# Side-chain replacements in a minibinder for a Uma2 family endonuclease

The target is a Uma2 family endonuclease from Acetobacteraceae.

Target sequence: MDTVLDRPWTAEAFLAWEDRQEGKHEFDGQHVIEMTGGSIAHQRIVFNLCLALMGLIGDRPLLVVQEMRVRAGASVRYPDVVICAGPLDQTIRTLTDALAAFEVLSDDTATTDRVKKLLDYAALPSLRSYVLLEQTAVAATLFRREPGGPWIATAHTEGTLDLPGLGITLPLTDLYSGLSFPAG

Starting binder sequence: MPSFVQDNIIFKIEDKKNPASNLLRKMVKEYAKLNGGEQEIIYYDKDGKQKLAKAKLEGDKPKIIENLN

Predicted complex (target, then binder):
């Protein structure tokens, strides 16, 4: 709603502004982007993912959270699910040290915007894994790194997603439980 | 200790066609455009276990620059 300022917004200015809004928004360092709701498939995958992650982390000092904004440098993003270290102050509204982030893909996001989002996450020093989940097939794109190493991107249609910085081995088909898709 | 340059990503593209590998191919093209075409691609066998070749993008077409098997 607010008009564009004469100068670029900072992430800090964006966060203060968003705290007063009713909807969720992302900030890519230049533009404010209003978020929209997901499909039934999106919601089911997010739920299955959270359920699987909670079972896998057990009593470890990790938190699985959803729909929380993550500050990545000059950008602010809303991944569908985040793993971060706990404990955290329960009043926190912005995560700064995500360990892994997961997004369920929709058809209405341009590839340029996906790469920009990838670059924001790749620049986050704490992040070891960034996972893109297809909602139209059992398929995932995994970006992962070891400390001091390059990001490595792989495509998966079966088996497990291995998040070795977290010691998590995530069965891909579990994320799609209760969903069915046409053969390729 | 060498530091990872955050805009350098190694894309491991298998000789399989599915939505995830298709997305990777689209993203590597876009990423290379942002990085001036310096992106390397590593081709693997169909099981994803053995490296077969390195390539660089030349437009939309990879050019093999190194045989790895």

All structures and binding outcomes here are predictions from a modeled interface, not measurements.

## 1. S21A/L23M

S21A/L23M leaves predicted affinity about level, so the starting binder remains the working design. In the binder's first helix, residue 21 grazes target A155 as either serine or alanine. Binder L23 brushes several target residues, whereas the flexible methionine settles against target R114, with no evident net benefit.

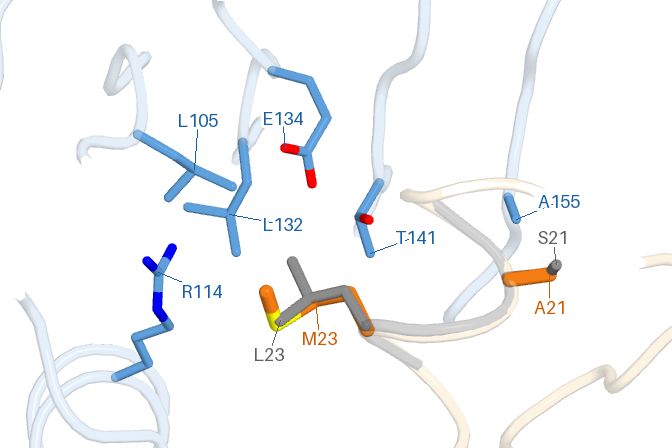
S21A/L23M near target R114, L132 and A155, with old side chains gray, new ones orange and target residues blue. Throughout, dashed lines are the polar contacts of just the one model drawn; the text goes by what most predictions agree on, which may be fewer bonds.

## 2. D7W/E30S

With D7W/E30S, predicted affinity falls, and the pair is dropped. The loop tryptophan reaches target L118, but binder I9 loses target W151. In the helix, serine is too short to keep glutamate's packing against target T111 and V115 or its hydrogen bond to T112. Either replacement could be responsible.

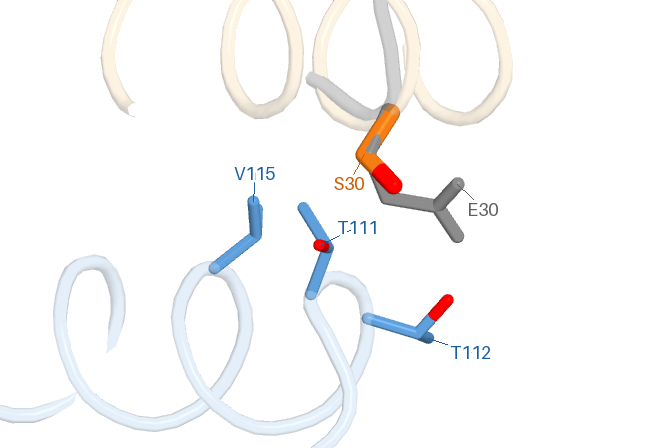
E30S beside target T111, T112 and V115.

## 3. I9R

I9R is predicted to diminish binding and is not kept. Isoleucine in the binder's first strand rests against target L118 and W151, a hydrophobic patch that probably suits a charged group poorly. Arginine only skims target I152, the binder shifts, and its I10 loses backbone hydrogen bonds to target W151 and A153.

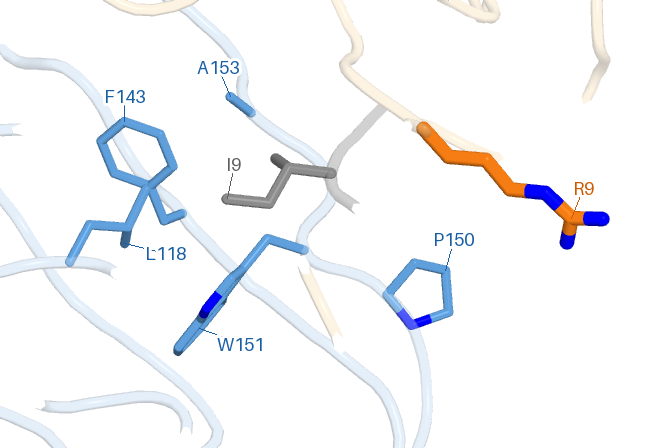
I9R with target L118, F143, W151 and A153.

## 4. K12R/L24R

K12R/L24R scores below the working design and is set aside. Binder residue 12 loses target I152 and T154 and its backbone hydrogen bond to A153. In the helix, L24 lies across target T141, A153, T154 and A155, while arginine keeps only A153 and T154 in a shifted pose. Burying a charge there may be costly, though neither replacement is tested alone.

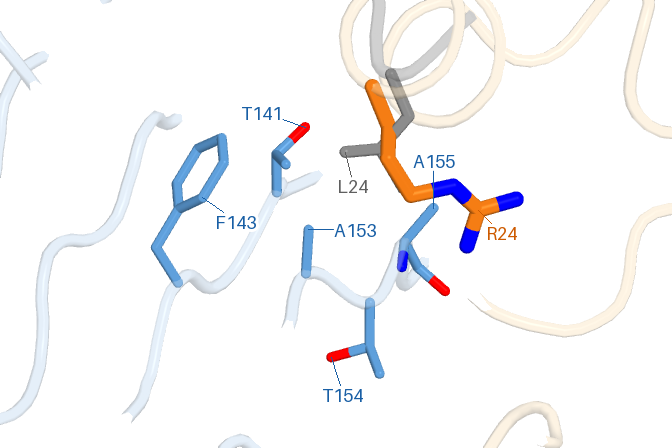
L24R facing target T141, A153, T154 and A155.

## 5. K12Y

K12Y makes little difference to predicted affinity, and lysine stays. Tyrosine preserves the packing against target I152 and T154 and the hydrogen bond to A153. That bond joins two backbones, which may explain why such different side chains serve equally.

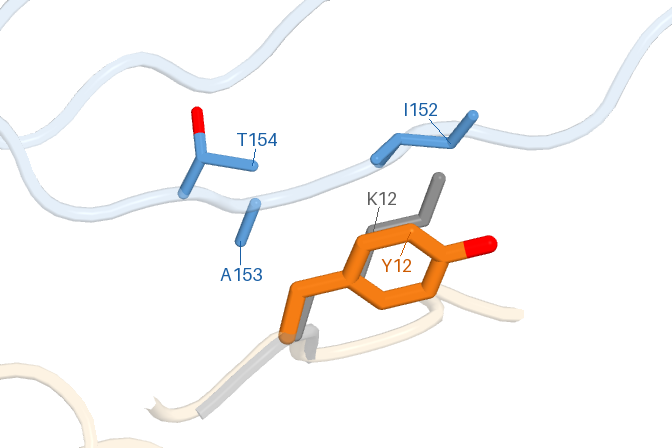
K12Y alongside target I152, A153 and T154.

## 6. F4Y

F4Y scores on a par with the working design and is not adopted. Neither ring holds a lasting contact with the target from this binder loop, so the added hydroxyl has no apparent partner.

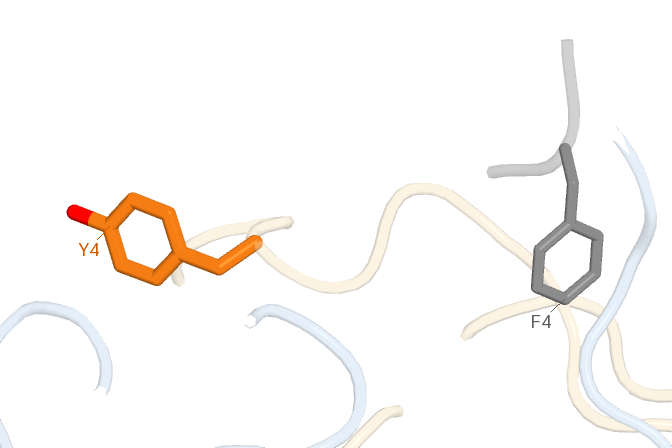
F4Y, with the old binder overlaid on the new pose and no target residue near enough to draw.

## 7. I10Y/L24Y

Predicted affinity falls sharply with I10Y/L24Y, which is discarded. Binder Y10 retains target P150 and the backbone bond to W151, but loses the bond to A153. Binder Y24 keeps only target A153 among leucine's partners. Its ring may be too bulky to lie between the helix and the target's strands, although the two effects cannot be separated.

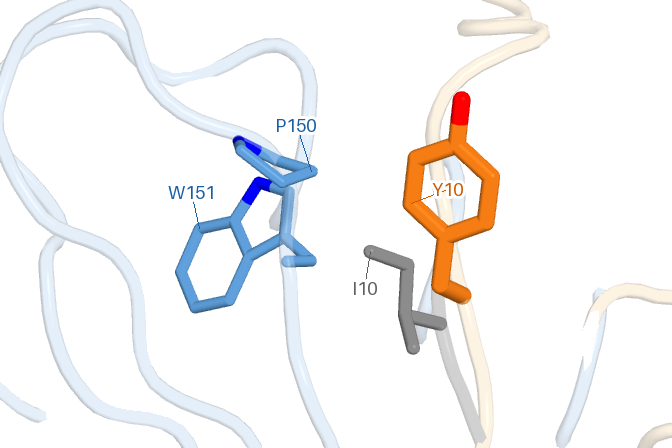
I10Y next to target P150 and W151.

## 8. Q6F/I42F

Q6F/I42F is predicted to bind more tightly and becomes the working design. Neither binder position, 6 in a loop or 42 in the second strand, steadily touches the target before or after, so the benefit may be indirect. Binder N8 gains target P150 and a backbone hydrogen bond to W151, extending the strand pairing, and binder F11 reaches target F143. Some packing against target T154, A139 and L132 is lost.

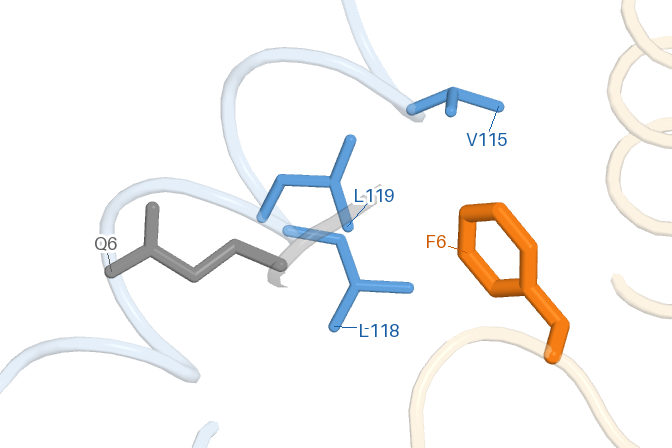
Q6F near target V115, L118 and L119, with the old binder overlaid on the new pose.

## 9. S21K

S21K underperforms by a wide margin in silico, so serine stays. Both side chains only graze target A155, and binder I9 even gains target A122. The contacts do not explain the loss.

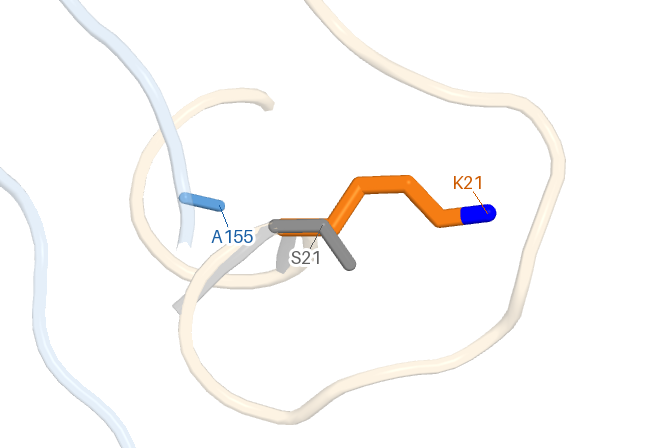
S21K beside target A155.

## 10. D7E/A20V

D7E/A20V is predicted to bind far more weakly and is dropped. Binder residue 7 loses only a glancing contact with target L119. In the helix, A20 nestles against target A140 and A155, and valine adds A139 and T141. However, binder N8, K12 and P19 lose target P150, I152 and E134, respectively. The branched valine may wedge the surfaces apart, gaining contacts at the expense of others.

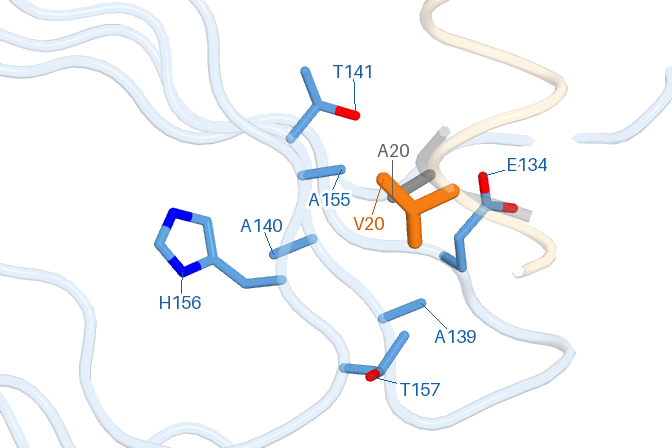
A20V among target A139, A140, T141 and A155.

## 11. N18L/P19G

N18L/P19G scores far below the working design, which stands. At the entrance to the binder's helix, residue 18 loses target T157 and residue 19 loses target E134. The loosening spreads: binder A20 leaves target A140 and A155, and binder L24 leaves target T141. Exchanging rigid proline for flexible glycine may unsettle the helix start, as may losing asparagine, a common helix cap.

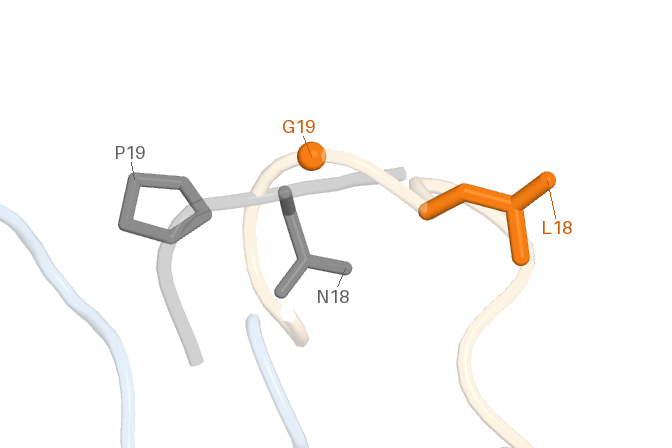
N18L/P19G, with the old binder overlaid on the new pose and no target residue within drawing range.

## 12. K12E/Q39V

Predicted affinity rises with K12E/Q39V, and both replacements enter the working design. In this model, binder E12 lacks lysine's contact with target I152 and its backbone bond to A153. Binder residue 39, in the second strand, has no stable target partner in either form. Valine favors strands and might steady the fold, but the contacts offer no explanation.

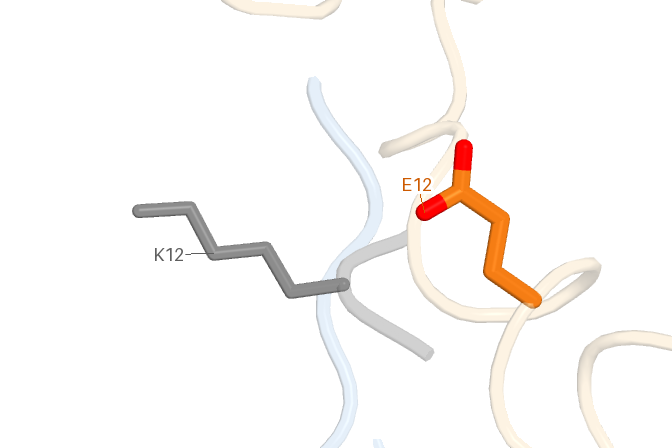
K12E, with the old binder overlaid on the new pose and no target residue close enough to show.

## 13. P2A/P19F

P2A/P19F is predicted to diminish binding greatly and is rejected. Binder P2, in a loop, lies against target A122 and A123, and binder P19 against target E134, A137 and A139. Neither new residue keeps these contacts, and binder A20 loses target A140. Phenylalanine may be too large for the helix start, though P2A could share the blame.

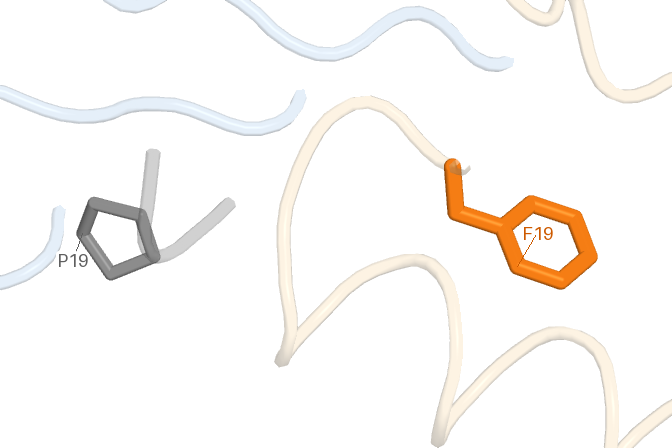
P19F, with the old binder overlaid on the new pose and no target residue near enough to appear.

## 14. D7Q/E30H

D7Q/E30H leaves predicted binding essentially unchanged and is not carried forward. Histidine keeps glutamate's packing against target T111 and T112 and adds V115, suggesting that a negative charge is dispensable here. Meanwhile, binder residue 7 gives up a backbone bond to target A153, and binder P19 loses target A139.

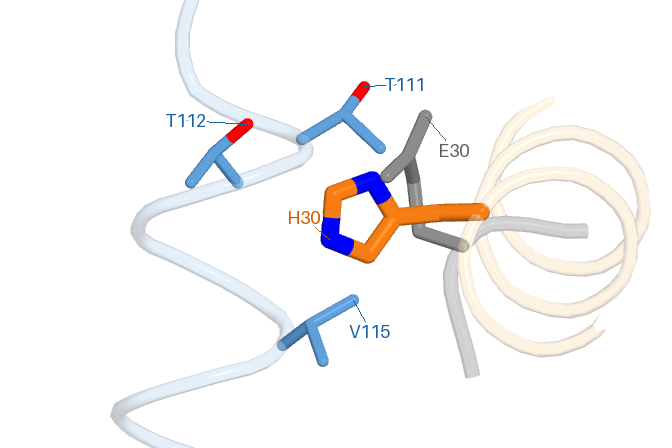
E30H with target T111, T112 and V115.

## 15. V28A

V28A is predicted to boost binding and joins the working design. This binder helix position has no persistent target contact in either form, and some packing against target A139, F143 and T112 disappears elsewhere. The contacts leave the gain unexplained, but alanine favors helices more than valine does and may help the binder hold its shape.

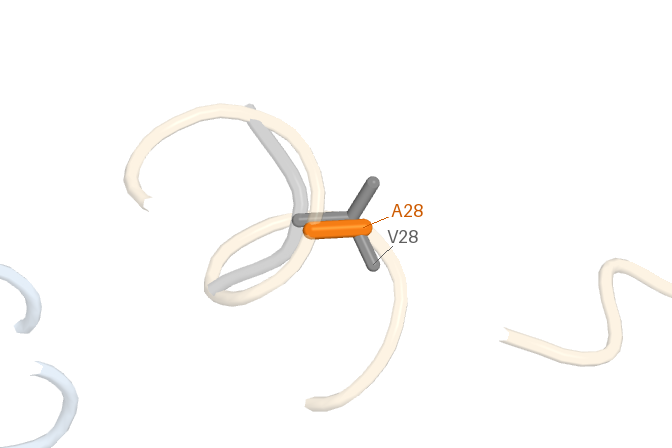
V28A, with no target residue close enough to draw.

## 16. F6L/M27W

F6L/M27W underperforms in silico and is dropped. Binder F6 by now lies against target L119, A122, A123 and W151, all of which the smaller leucine loses. Tryptophan keeps methionine's contacts with target R114, L118, L132 and F143 but misses V115, and binder A20 loses its backbone hydrogen bond to target T141. Both the vacated patch and the rigid indole may contribute.

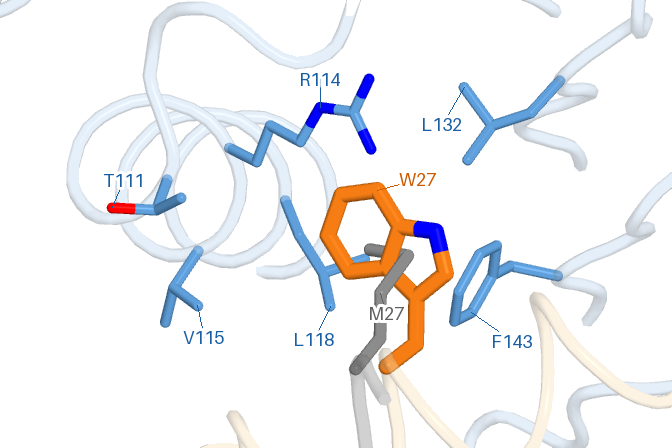
M27W amid target R114, V115, L118, L132 and F143.

## 17. E12K

The reversal E12K scores about even with the working design, so glutamate remains. Here both residues touch target T154 and form the backbone bond to A153. This indifference to charge hints that Q39V mattered more in step 12, although the binder has since changed.

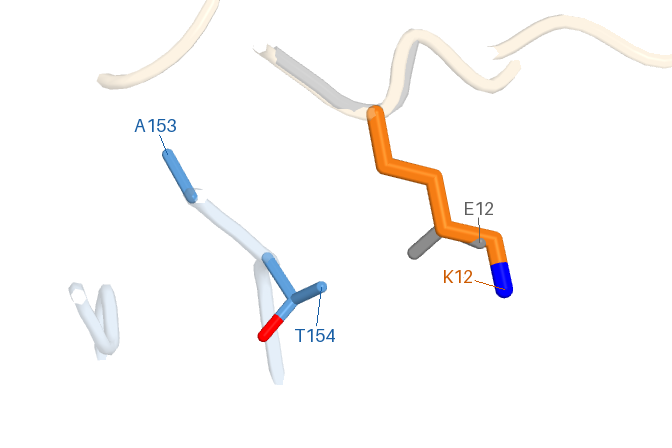
E12K beside target A153 and T154.

## 18. P19H/E30N

Predicted affinity holds roughly steady with P19H/E30N, and the pair is not adopted. Histidine keeps target A137 but loses E134, while asparagine keeps target T111 and V115 without the hydrogen bond to T112. Binder A20 trades target A140 and its bond to T141 for H156. Neither the proline nor the glutamate therefore appears indispensable.

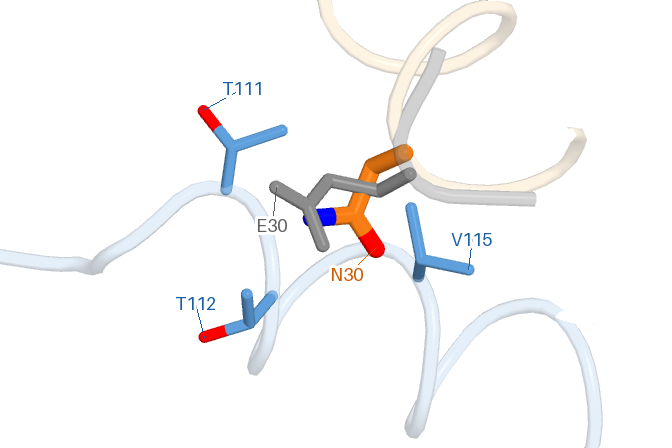
E30N near target T111, T112 and V115.

## What the predictions favor

The best design carries Q6F/K12E/V28A/Q39V/I42F. It is predicted to bind far more tightly than the starting binder, and its interface is modeled with confidence.

Final binder sequence: MPSFVFDNIIFEIEDKKNPASNLLRKMAKEYAKLNGGEVEIFYYDKDGKQKLAKAKLEGDKPKIIENLN

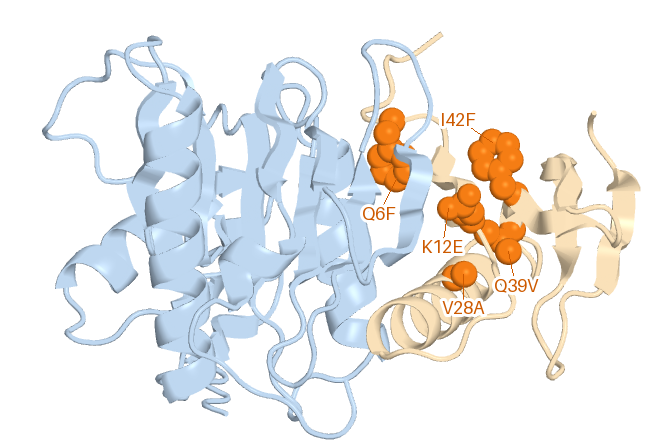
The final complex, with the target pale blue, the binder pale orange and side chains that differ from the start as orange spheres.

The predictions favor a binder strand that pairs with target W151 and A153 through the backbones of binder residues 8, 10 and 12. Hydrophobic side chains support it: binder I9 on target L118 and W151, binder F11 on target F143, and binder F42 on target I152. In the preceding loop, aromatic F6 covers target L119, A122 and A123.

Along the binder's helix, the models favor small A20 against target A140 and A155, aliphatic L24 across target T141 and A153 to A155, and flexible M27 among target V115, L118, L132 and F143. Binder N18 and P19 seat the start of the helix. Binder position 12 accepts lysine, glutamate or tyrosine, and position 30 accepts glutamate, histidine or asparagine.

The clearest things to avoid in the binder are arginine at 9 and lysine at 21. Paired replacements also caution against added bulk at 20, 24 and 27, and against glycine or phenylalanine at 19. Extra contacts do not guarantee higher predicted affinity, and positions away from the interface, such as binder residue 28, can raise it.